The target is an alpha/beta hydrolase from Actinomycetes.

Target sequence: MTEIPGHLRPFVLSPAELEPERTGSIDSYVPHGDGPFPAVVLLHGGPLPPDLRPTPRDWPVYRGYGALLASRGLVAAVVDHRLHVLQNADGVVLDYPTAAEDVTAAVDAVRADPRVDADRIVVWFFSGGGLLSADWLREPQAWLRGVALTYPALAPLPGWPVDPRFRPVEAVAGAVSRQVPIVLTRVGLEKPEIAETVARFLAAADAARRPVEIVDVPHGQHSFDVLDHTDESREAVQRMVAQVEKLLG

Starting minibinder sequence: SEEEEKEKEKIKEQVAQIKDLGDKDNPKVKKILEKYKSVDLDDEEERKEFLEELKKMVKELMIKKSMEDN

Modelled complex:
């Protein structure tokens, strides 16, 4: 009896299939029509083994989000960034700094695409990729319309050696010249250590008077969008997409 | 020696990390923690071999947690 690995299970929604345009590490799902379109940059979780195949842009969840967002008139850029578990003489390295470089490069490439409206961009972080949001919360550019977070880790988990730069709780608590809008999917059956990081983040955001729009999935587990094939999950994904559309105007 | 003491300290650090990462009921975690009780850390060969085993376990546990979170 062979189970499909969780990350390869089907997306909870079935948008019309759309083949992306593959350029370097980016799969771009482009709506029909002439644009320019607003864009969403989808940033997978991790850290992952560097030899894991298929890589995240080929996972059903990210292909599904890509097709779904394109069906709504948005360019969706699914990025294979290098958030990897590496090892050196001193032990395990969680390569958030390289991933952060890849995210910046991908956003720059998306904004340079003439089919994309460079002033209407949302960055969307998933799971362990949530720690990458720290940079974007501290120093949001004027063209950034929002930061979306889905079942995110927002502080290092116990035993995870994460570079101090990647602390979304500290980033959201800090004084900034501009508060970028934040939308967050919170799952009710989340792993306790991840749920604790979300609670700390929300408390810090509240103390800093930074609104966070929350899409709750009360009976959802981590990765509910592939694991929990329920109406609750499908509705939550649609609500999150609607929130992202709202940010993009 | 200085290198020996650094390796012993690294072992303590990685054992603590395994306790943070591992499920308390994970049989591989239980086995390596039992081995820690009996390994001769003054023996260079046993010490270095155990340190490599710990590094491998930490990596495996991190990958497992990451894959469960995807």
């Amino acid at each position: 009896m062979t189970e499909i690995p969780g990350h390869l299970r089907p997306f909870v929604l079935s948008p019309a299939e759309l083949e992306p345009e593959r350029t370097g590490s980016i799969d771009s799902y482009v709506p029909h029509g002439d644009g320019p379109f607003p864009a969403v940059v989808l940033l997978h979780g991790g850290p992952l083994p560097p030899d894991l195949r298929p890589t995240p842009r080929d996972w059903p969840v990210y292909r599904g989000y890509g097709a779904l967002l394109a069906s709504r008139g948005l360019v969706a850029a699914v990025v294979d960034h290098r958030l990897h578990v590496l090892q050196n003489a001193d032990g395990v390295v969680l390569d958030y700094p390289t991933a952060a470089e890849d995210v910046t490069a991908a956003v720059d490439a998306v904004r340079a695409d003439p089919r994309v409206d460079a002033d209407r961009i949302v960055v969307w972080f998933f799971s362990g990729g949530g720690l990458l949001s720290a940079d974007w919360l501290r120093e949001p550019q004027a063209w950034l319309r929002g930061v979306a977070l889905t079942y995110p880790a927002l502080a290092p988990l116990p035993g995870w050696p994460v570079d101090p730069r990647f602390r979304p709780v500290e980033a959201v608590a800090g004084a900034v010249s501009r508060q970028v809008p934040i939308v967050l999917t919170r799952v009710g059956l989340e792993k306790p250590e991840i749920a604790e990081t979300v609670a700390r983040f929300l408390a810090a955001a509240d103390a800093a008077r930074r609104p966070v729009e929350i899409v709750d999935v009360p009976h959802g587990q981590h990765s509910f969008d592939v694991l929990d094939h329920t109406d609750e999950s499908r509705e939550a994904v649609q609500r999150m997409v609607a929130q992202v559309e709202k940010l993009l105007g | 020696s200085e290198e020996e003491e650094k390796e012993k300290e690294k072992i303590k650090e990685q054992v603590a990390q395994i306790k943070d990462l591992g499920d308390k009921d994970n049989p591989k975690v239980k086995k390596i923690l039992e081995k820690y009780k009996s390994v001769d850390l003054d023996d260079e060969e046993e010490r270095k071999e155990f340190l490599e085993e710990l590094k491998k376990m930490v990596k495996e546990l991190m990958i497992k947690k990451s894959m469960e979170d995807n």

All structures and binding changes described here are computed predictions rather than laboratory measurements.

## Step 1: K59F

Binder residue K59, in helix 3, initially rests against the target's Q87. With K59F, predicted binding improves greatly, and this design becomes the running best. The ring keeps Q87 and reaches V85, L86 and V92 on the target's strands. This largely hydrophobic patch probably suits a nonpolar residue better than a charged lysine.

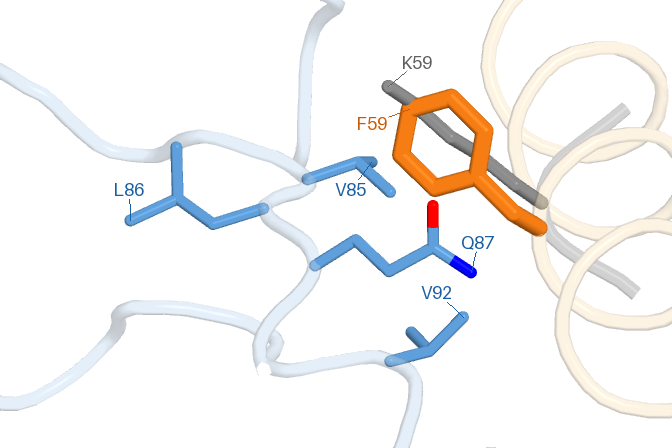
K59F beside target V85, L86, Q87 and V92, with the old side chain gray, the new one orange and target residues blue. Dashes in these pictures mark polar contacts in a single prediction; the description keeps to bonds found in a majority of the models.

## Step 2: M62L

One helical turn along, binder M62 lies against target V85, V92, L94 and W160. M62L is predicted to be unfavorable for binding and is not kept. Leucine gains target P161 but loses V85, suggesting that, in this design, its shorter, branched chain spans the patch less well.

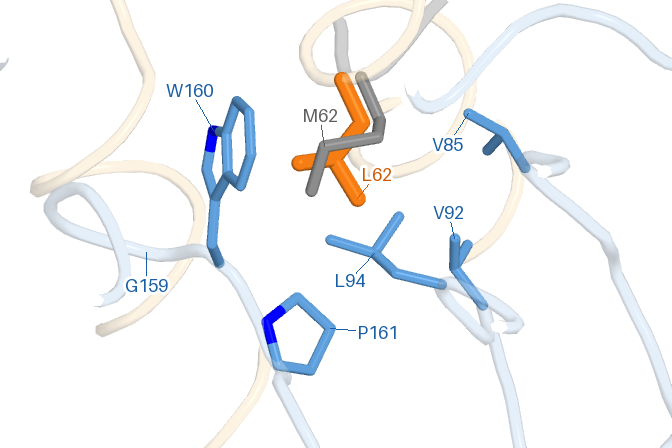
M62L among target V85, V92, L94, W160 and P161.

## Step 3: S66G+N70S

Near the binder's C-terminus, S66 hydrogen bonds to the backbone of target P47, and the terminal N70 touches target L48. Relative to the running best, S66G+N70S raises predicted affinity, and both substitutions are carried forward.

G66 only grazes the target, while S70 keeps target L48, adds W59 and hydrogen bonds through its backbone to G45 and Y62. Binder D69 also gains a backbone hydrogen bond to target G46. Smaller residues may let the main chain settle closer, although neither substitution can be credited alone.

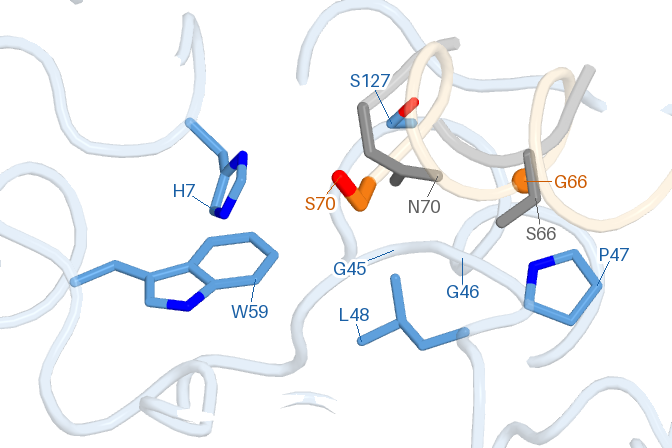
S66G+N70S near target G45, G46, P47, L48 and W59.

## Step 4: M67G+E68N

Late in helix 3, binder M67 contacts target H7, P49 and L52, while E68 forms a salt bridge with target K191. With M67G+E68N, modelled binding suffers severely, and the pair is dropped. G67 merely brushes target P47 and L48, N68 finds no lasting partner, and binder D69 loses its backbone bonds to target G46 and G128. Lost packing, lost charge and a more flexible helix could all contribute.

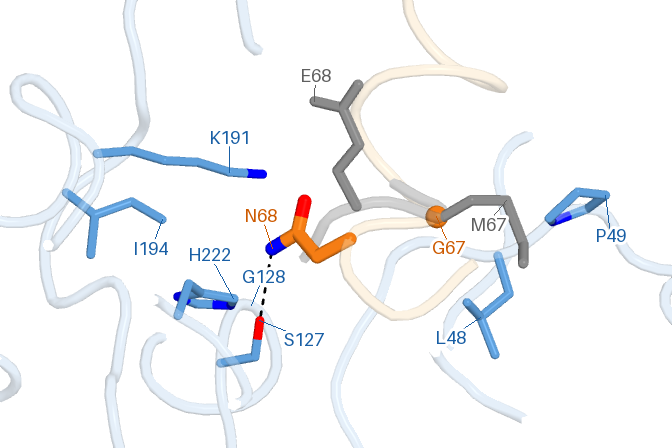
M67G+E68N with target L48, P49, G128 and K191.

## Step 5: Q17V

In helix 1, binder Q17 lies against target G159 and hydrogen bonds to its backbone. Q17V is computed to be unfavorable for binding, so glutamine stays. Valine hardly reaches G159 and has no polar side-chain group to offer that loop, which probably explains the cost.

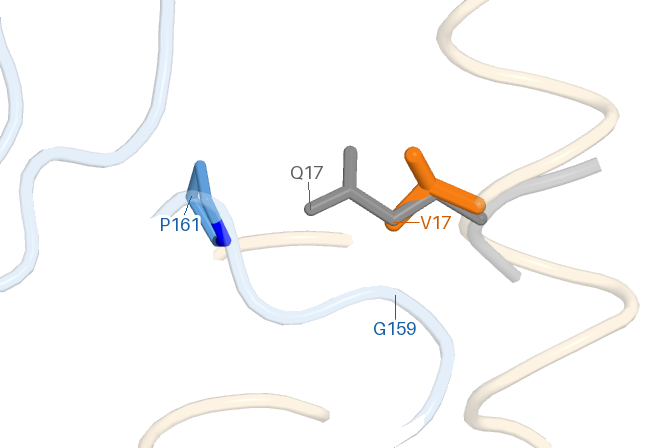
Q17V beside target G159 and P161.

## Step 6: F59A+M62L

Binder F59 covers target V85, L86, Q87 and V92, next to where M62 meets target V85, V92, L94 and W160. F59A+M62L keeps predicted affinity near that of the running best and is not adopted. A59 retains target Q87 and V92, while L62 keeps methionine's partners and adds P161.

Losing the ring costs surprisingly little, so the gain from K59F may owe much to removing lysine. Leucine, or the rearranged contacts of binder K55, could also be compensating.

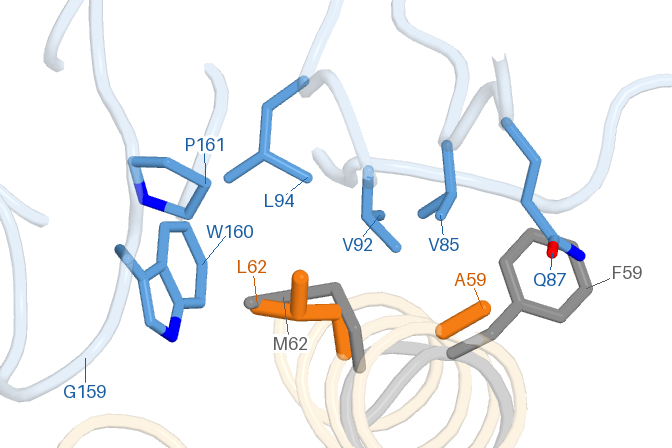
F59A+M62L against target V85, Q87, V92, L94 and W160.

## Step 7: M62L

M62L now returns alone, in a binder carrying G66 and S70, where methionine still touches target V85, V92, L94 and W160. This time predicted binding is essentially unaffected, and the running best stands. Leucine adds target P161 without giving up V85, which may explain the difference from step 2. Since the outcome resembles step 6, F59A also appears roughly neutral beside L62.

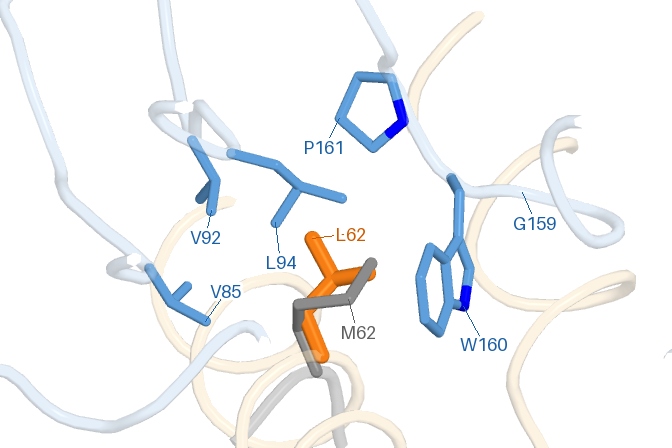
M62L with target V85, V92, L94, W160 and P161.

## Step 8: D69N

At the end of helix 3, binder D69 forms a salt bridge with target K191, touches W160 and hydrogen bonds through its backbone to G46, S127 and G128. D69N is predicted to be favorable for binding and joins the running best.

Asparagine keeps all of these but the salt bridge, and binder K65 gains contact with target W160. The contacts do not clearly explain the gain, though a neutral amide may be easier to withdraw from water than a carboxylate.

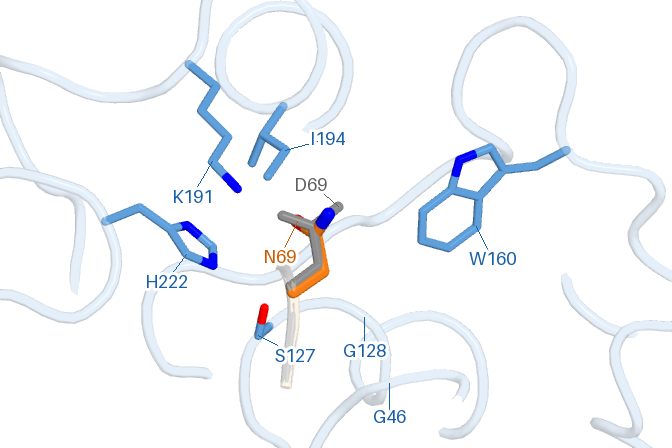
D69N among target G46, S127, G128, W160 and K191.

## Step 9: L21V

Binder L21, in helix 1, leans on target G159. Against the running best, L21V leaves expected affinity about level, and leucine is retained. Valine touches the same glycine, so this contact seems not to need the longer side chain.

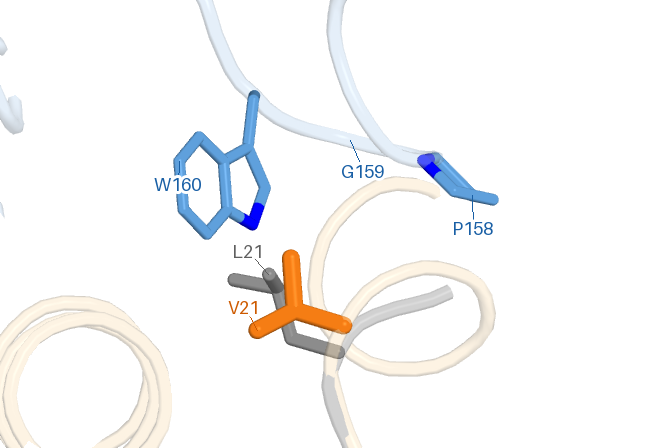
L21V beside target P158, G159 and W160.

## Step 10: Q17I+L21Q

Binder Q17 and L21 both contact target G159, the glutamine also through a hydrogen bond. Under Q17I+L21Q, predicted binding suffers, and neither substitution is kept. I17 scarcely meets G159, Q21 shifts to target P158, and binder D20 loses touch with both. The missing hydrogen bond is a plausible cause, as with Q17V, but the share due to L21Q is unknown.

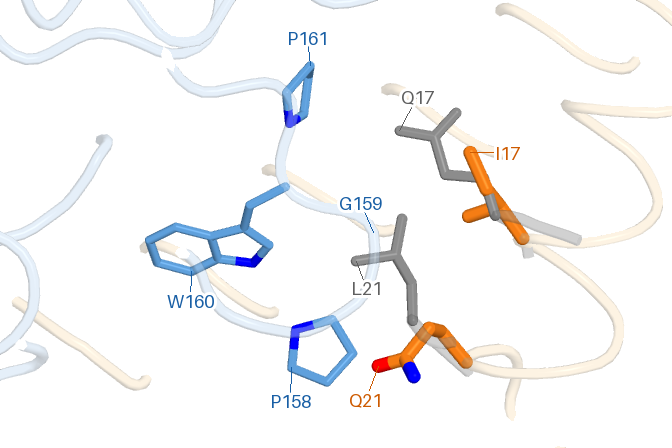
Q17I+L21Q along target P158, G159, W160 and P161.

## Step 11: K65I+M67Y

In helix 3, binder K65 touches target W160 and pairs with the charge of E193, while binder M67 contacts target H7, P49 and L52. K65I+M67Y is modelled as strongly unfavorable for binding and is discarded. I65 keeps W160 and Y67 keeps methionine's partners, but the salt bridge disappears and binder M62 loses target V85. The lost charge pair, the stiffer and bulkier tyrosine, or both may be responsible.

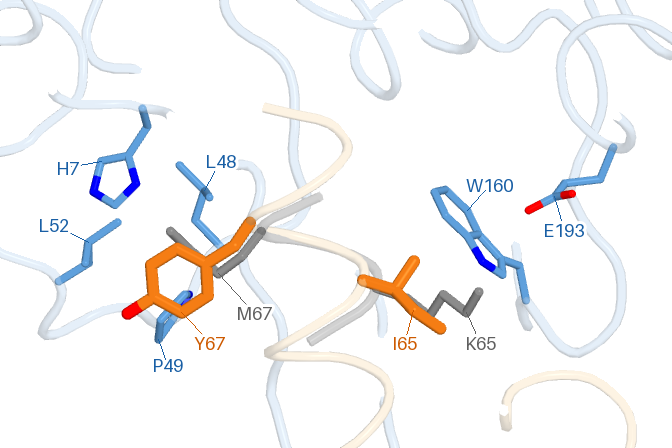
K65I+M67Y with target H7, P49, L52, W160 and E193.

## Step 12: M62F+S70I

Binder M62 sits on target V85, V92, L94 and W160, and the terminal S70 touches target W59 while its backbone bonds to G45 and Y62. M62F+S70I sharply lowers predicted affinity relative to the running best, which is unchanged.

F62 trades target V85 for G159 and P161, and binder Q17 loses its hold on G159. I70 touches target H7, L48 and W59, but its backbone now bonds to S223 instead. Added bulk may disturb either site, and this pair cannot separate the two.

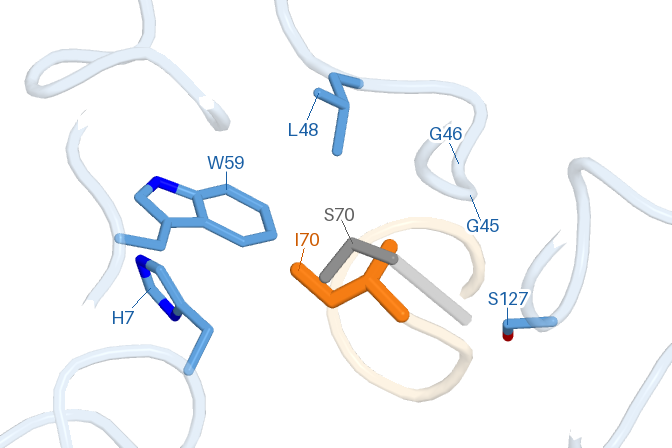
S70I near target H7, G45, L48 and W59.

## Step 13: M62V

Binder M62 bridges target V85, V92 and L94 on the strands and W160 on a loop. With M62V, computed binding suffers greatly, so methionine remains. Valine touches only V85 and V92. It is probably too short to span the patch, and its β-branching is also less suited to a helix.

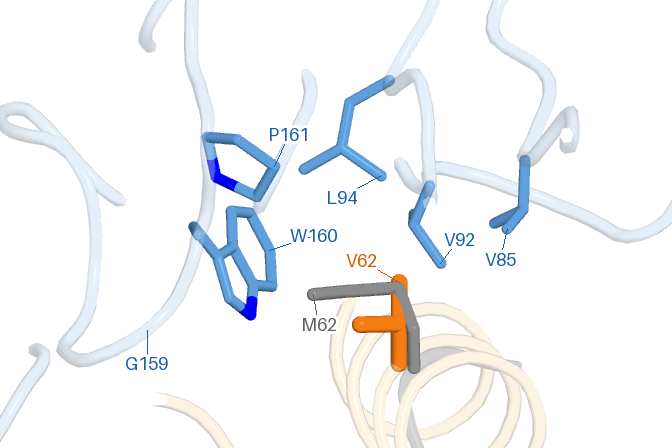
M62V facing target V85, V92, L94 and W160.

## Step 14: Q17Y

Q17Y replaces the binder glutamine that hydrogen bonds to the backbone of target G159. The substitution is predicted to be unfavorable for binding and is set aside. Tyrosine still lies against G159 but makes no hydrogen bond to it, and binder K65 loses its salt bridge to target E193. Contact alone seems not to replace the amide's bond.

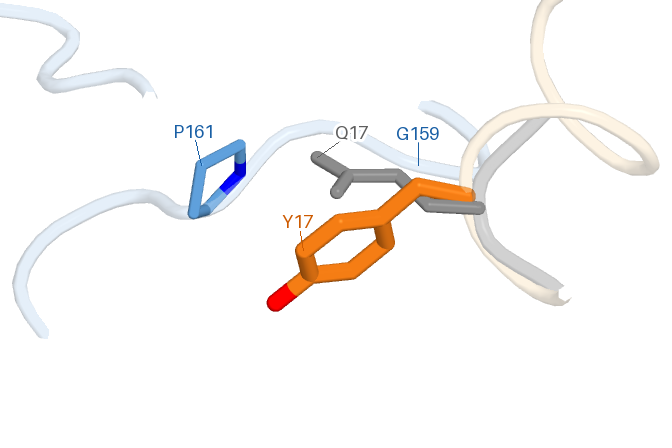
Q17Y beside target G159 and P161.

## Step 15: M62F

M62F, now alone, replaces the binder methionine resting on target V85, V92, L94 and W160. Compared with the running best, it lowers predicted affinity by a large margin and is not kept. The ring again leaves V85 and reaches target G159 and P161, while binder Q17 loses G159 and binder V58 loses target V92. Phenylalanine probably crowds its neighbours, and it could account for the loss in step 12 without S70I.

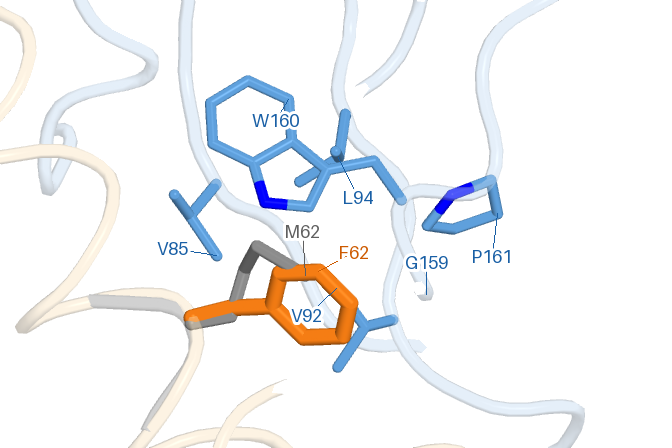
M62F among target V85, V92, L94, G159, W160 and P161.

## The final design and the target's preferences

The overall best is the design from step 8, K59F+S66G+D69N+N70S. It is predicted to bind far better than the starting design, and its interface is modelled with confidence.

Final sequence: SEEEEKEKEKIKEQVAQIKDLGDKDNPKVKKILEKYKSVDLDDEEERKEFLEELKKMVFELMIKKGMENS

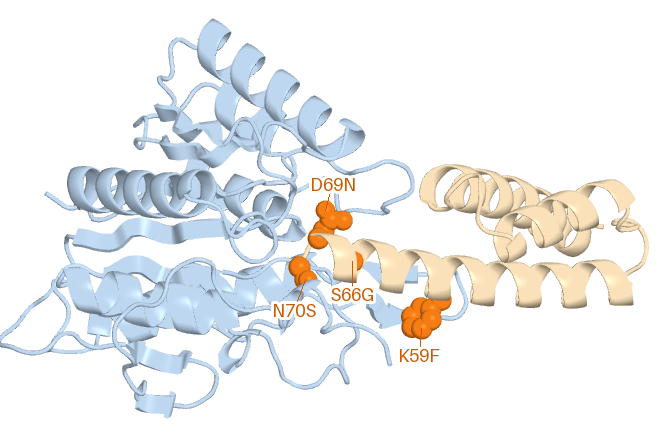
The final complex, with the target pale blue, the binder pale orange and side chains that differ from the start as orange spheres.

The predictions favor a binder whose helix 3 presents a nonpolar face, through V58, F59, M62 and I63, to the region around target V85, V92, L94 and W160. Binder position 59 does better with phenylalanine than lysine, although alanine is tolerated alongside L62. Position 62 is more selective: flexible methionine fits, leucine at best matches it, and both valine and phenylalanine are costly.

At the binder's C-terminus, the predictions favor the small pair G66 and S70 and a neutral N69, with the main chain hydrogen bonding to target G45, G46, Y62, S127 and G128. They also favor keeping binder K65, M67 and E68, though that evidence comes only from paired substitutions. In helix 1, position 21 accepts leucine or valine, whereas position 17 is best left as a glutamine that bonds to the backbone of target G159, avoiding branched nonpolar or aromatic replacements.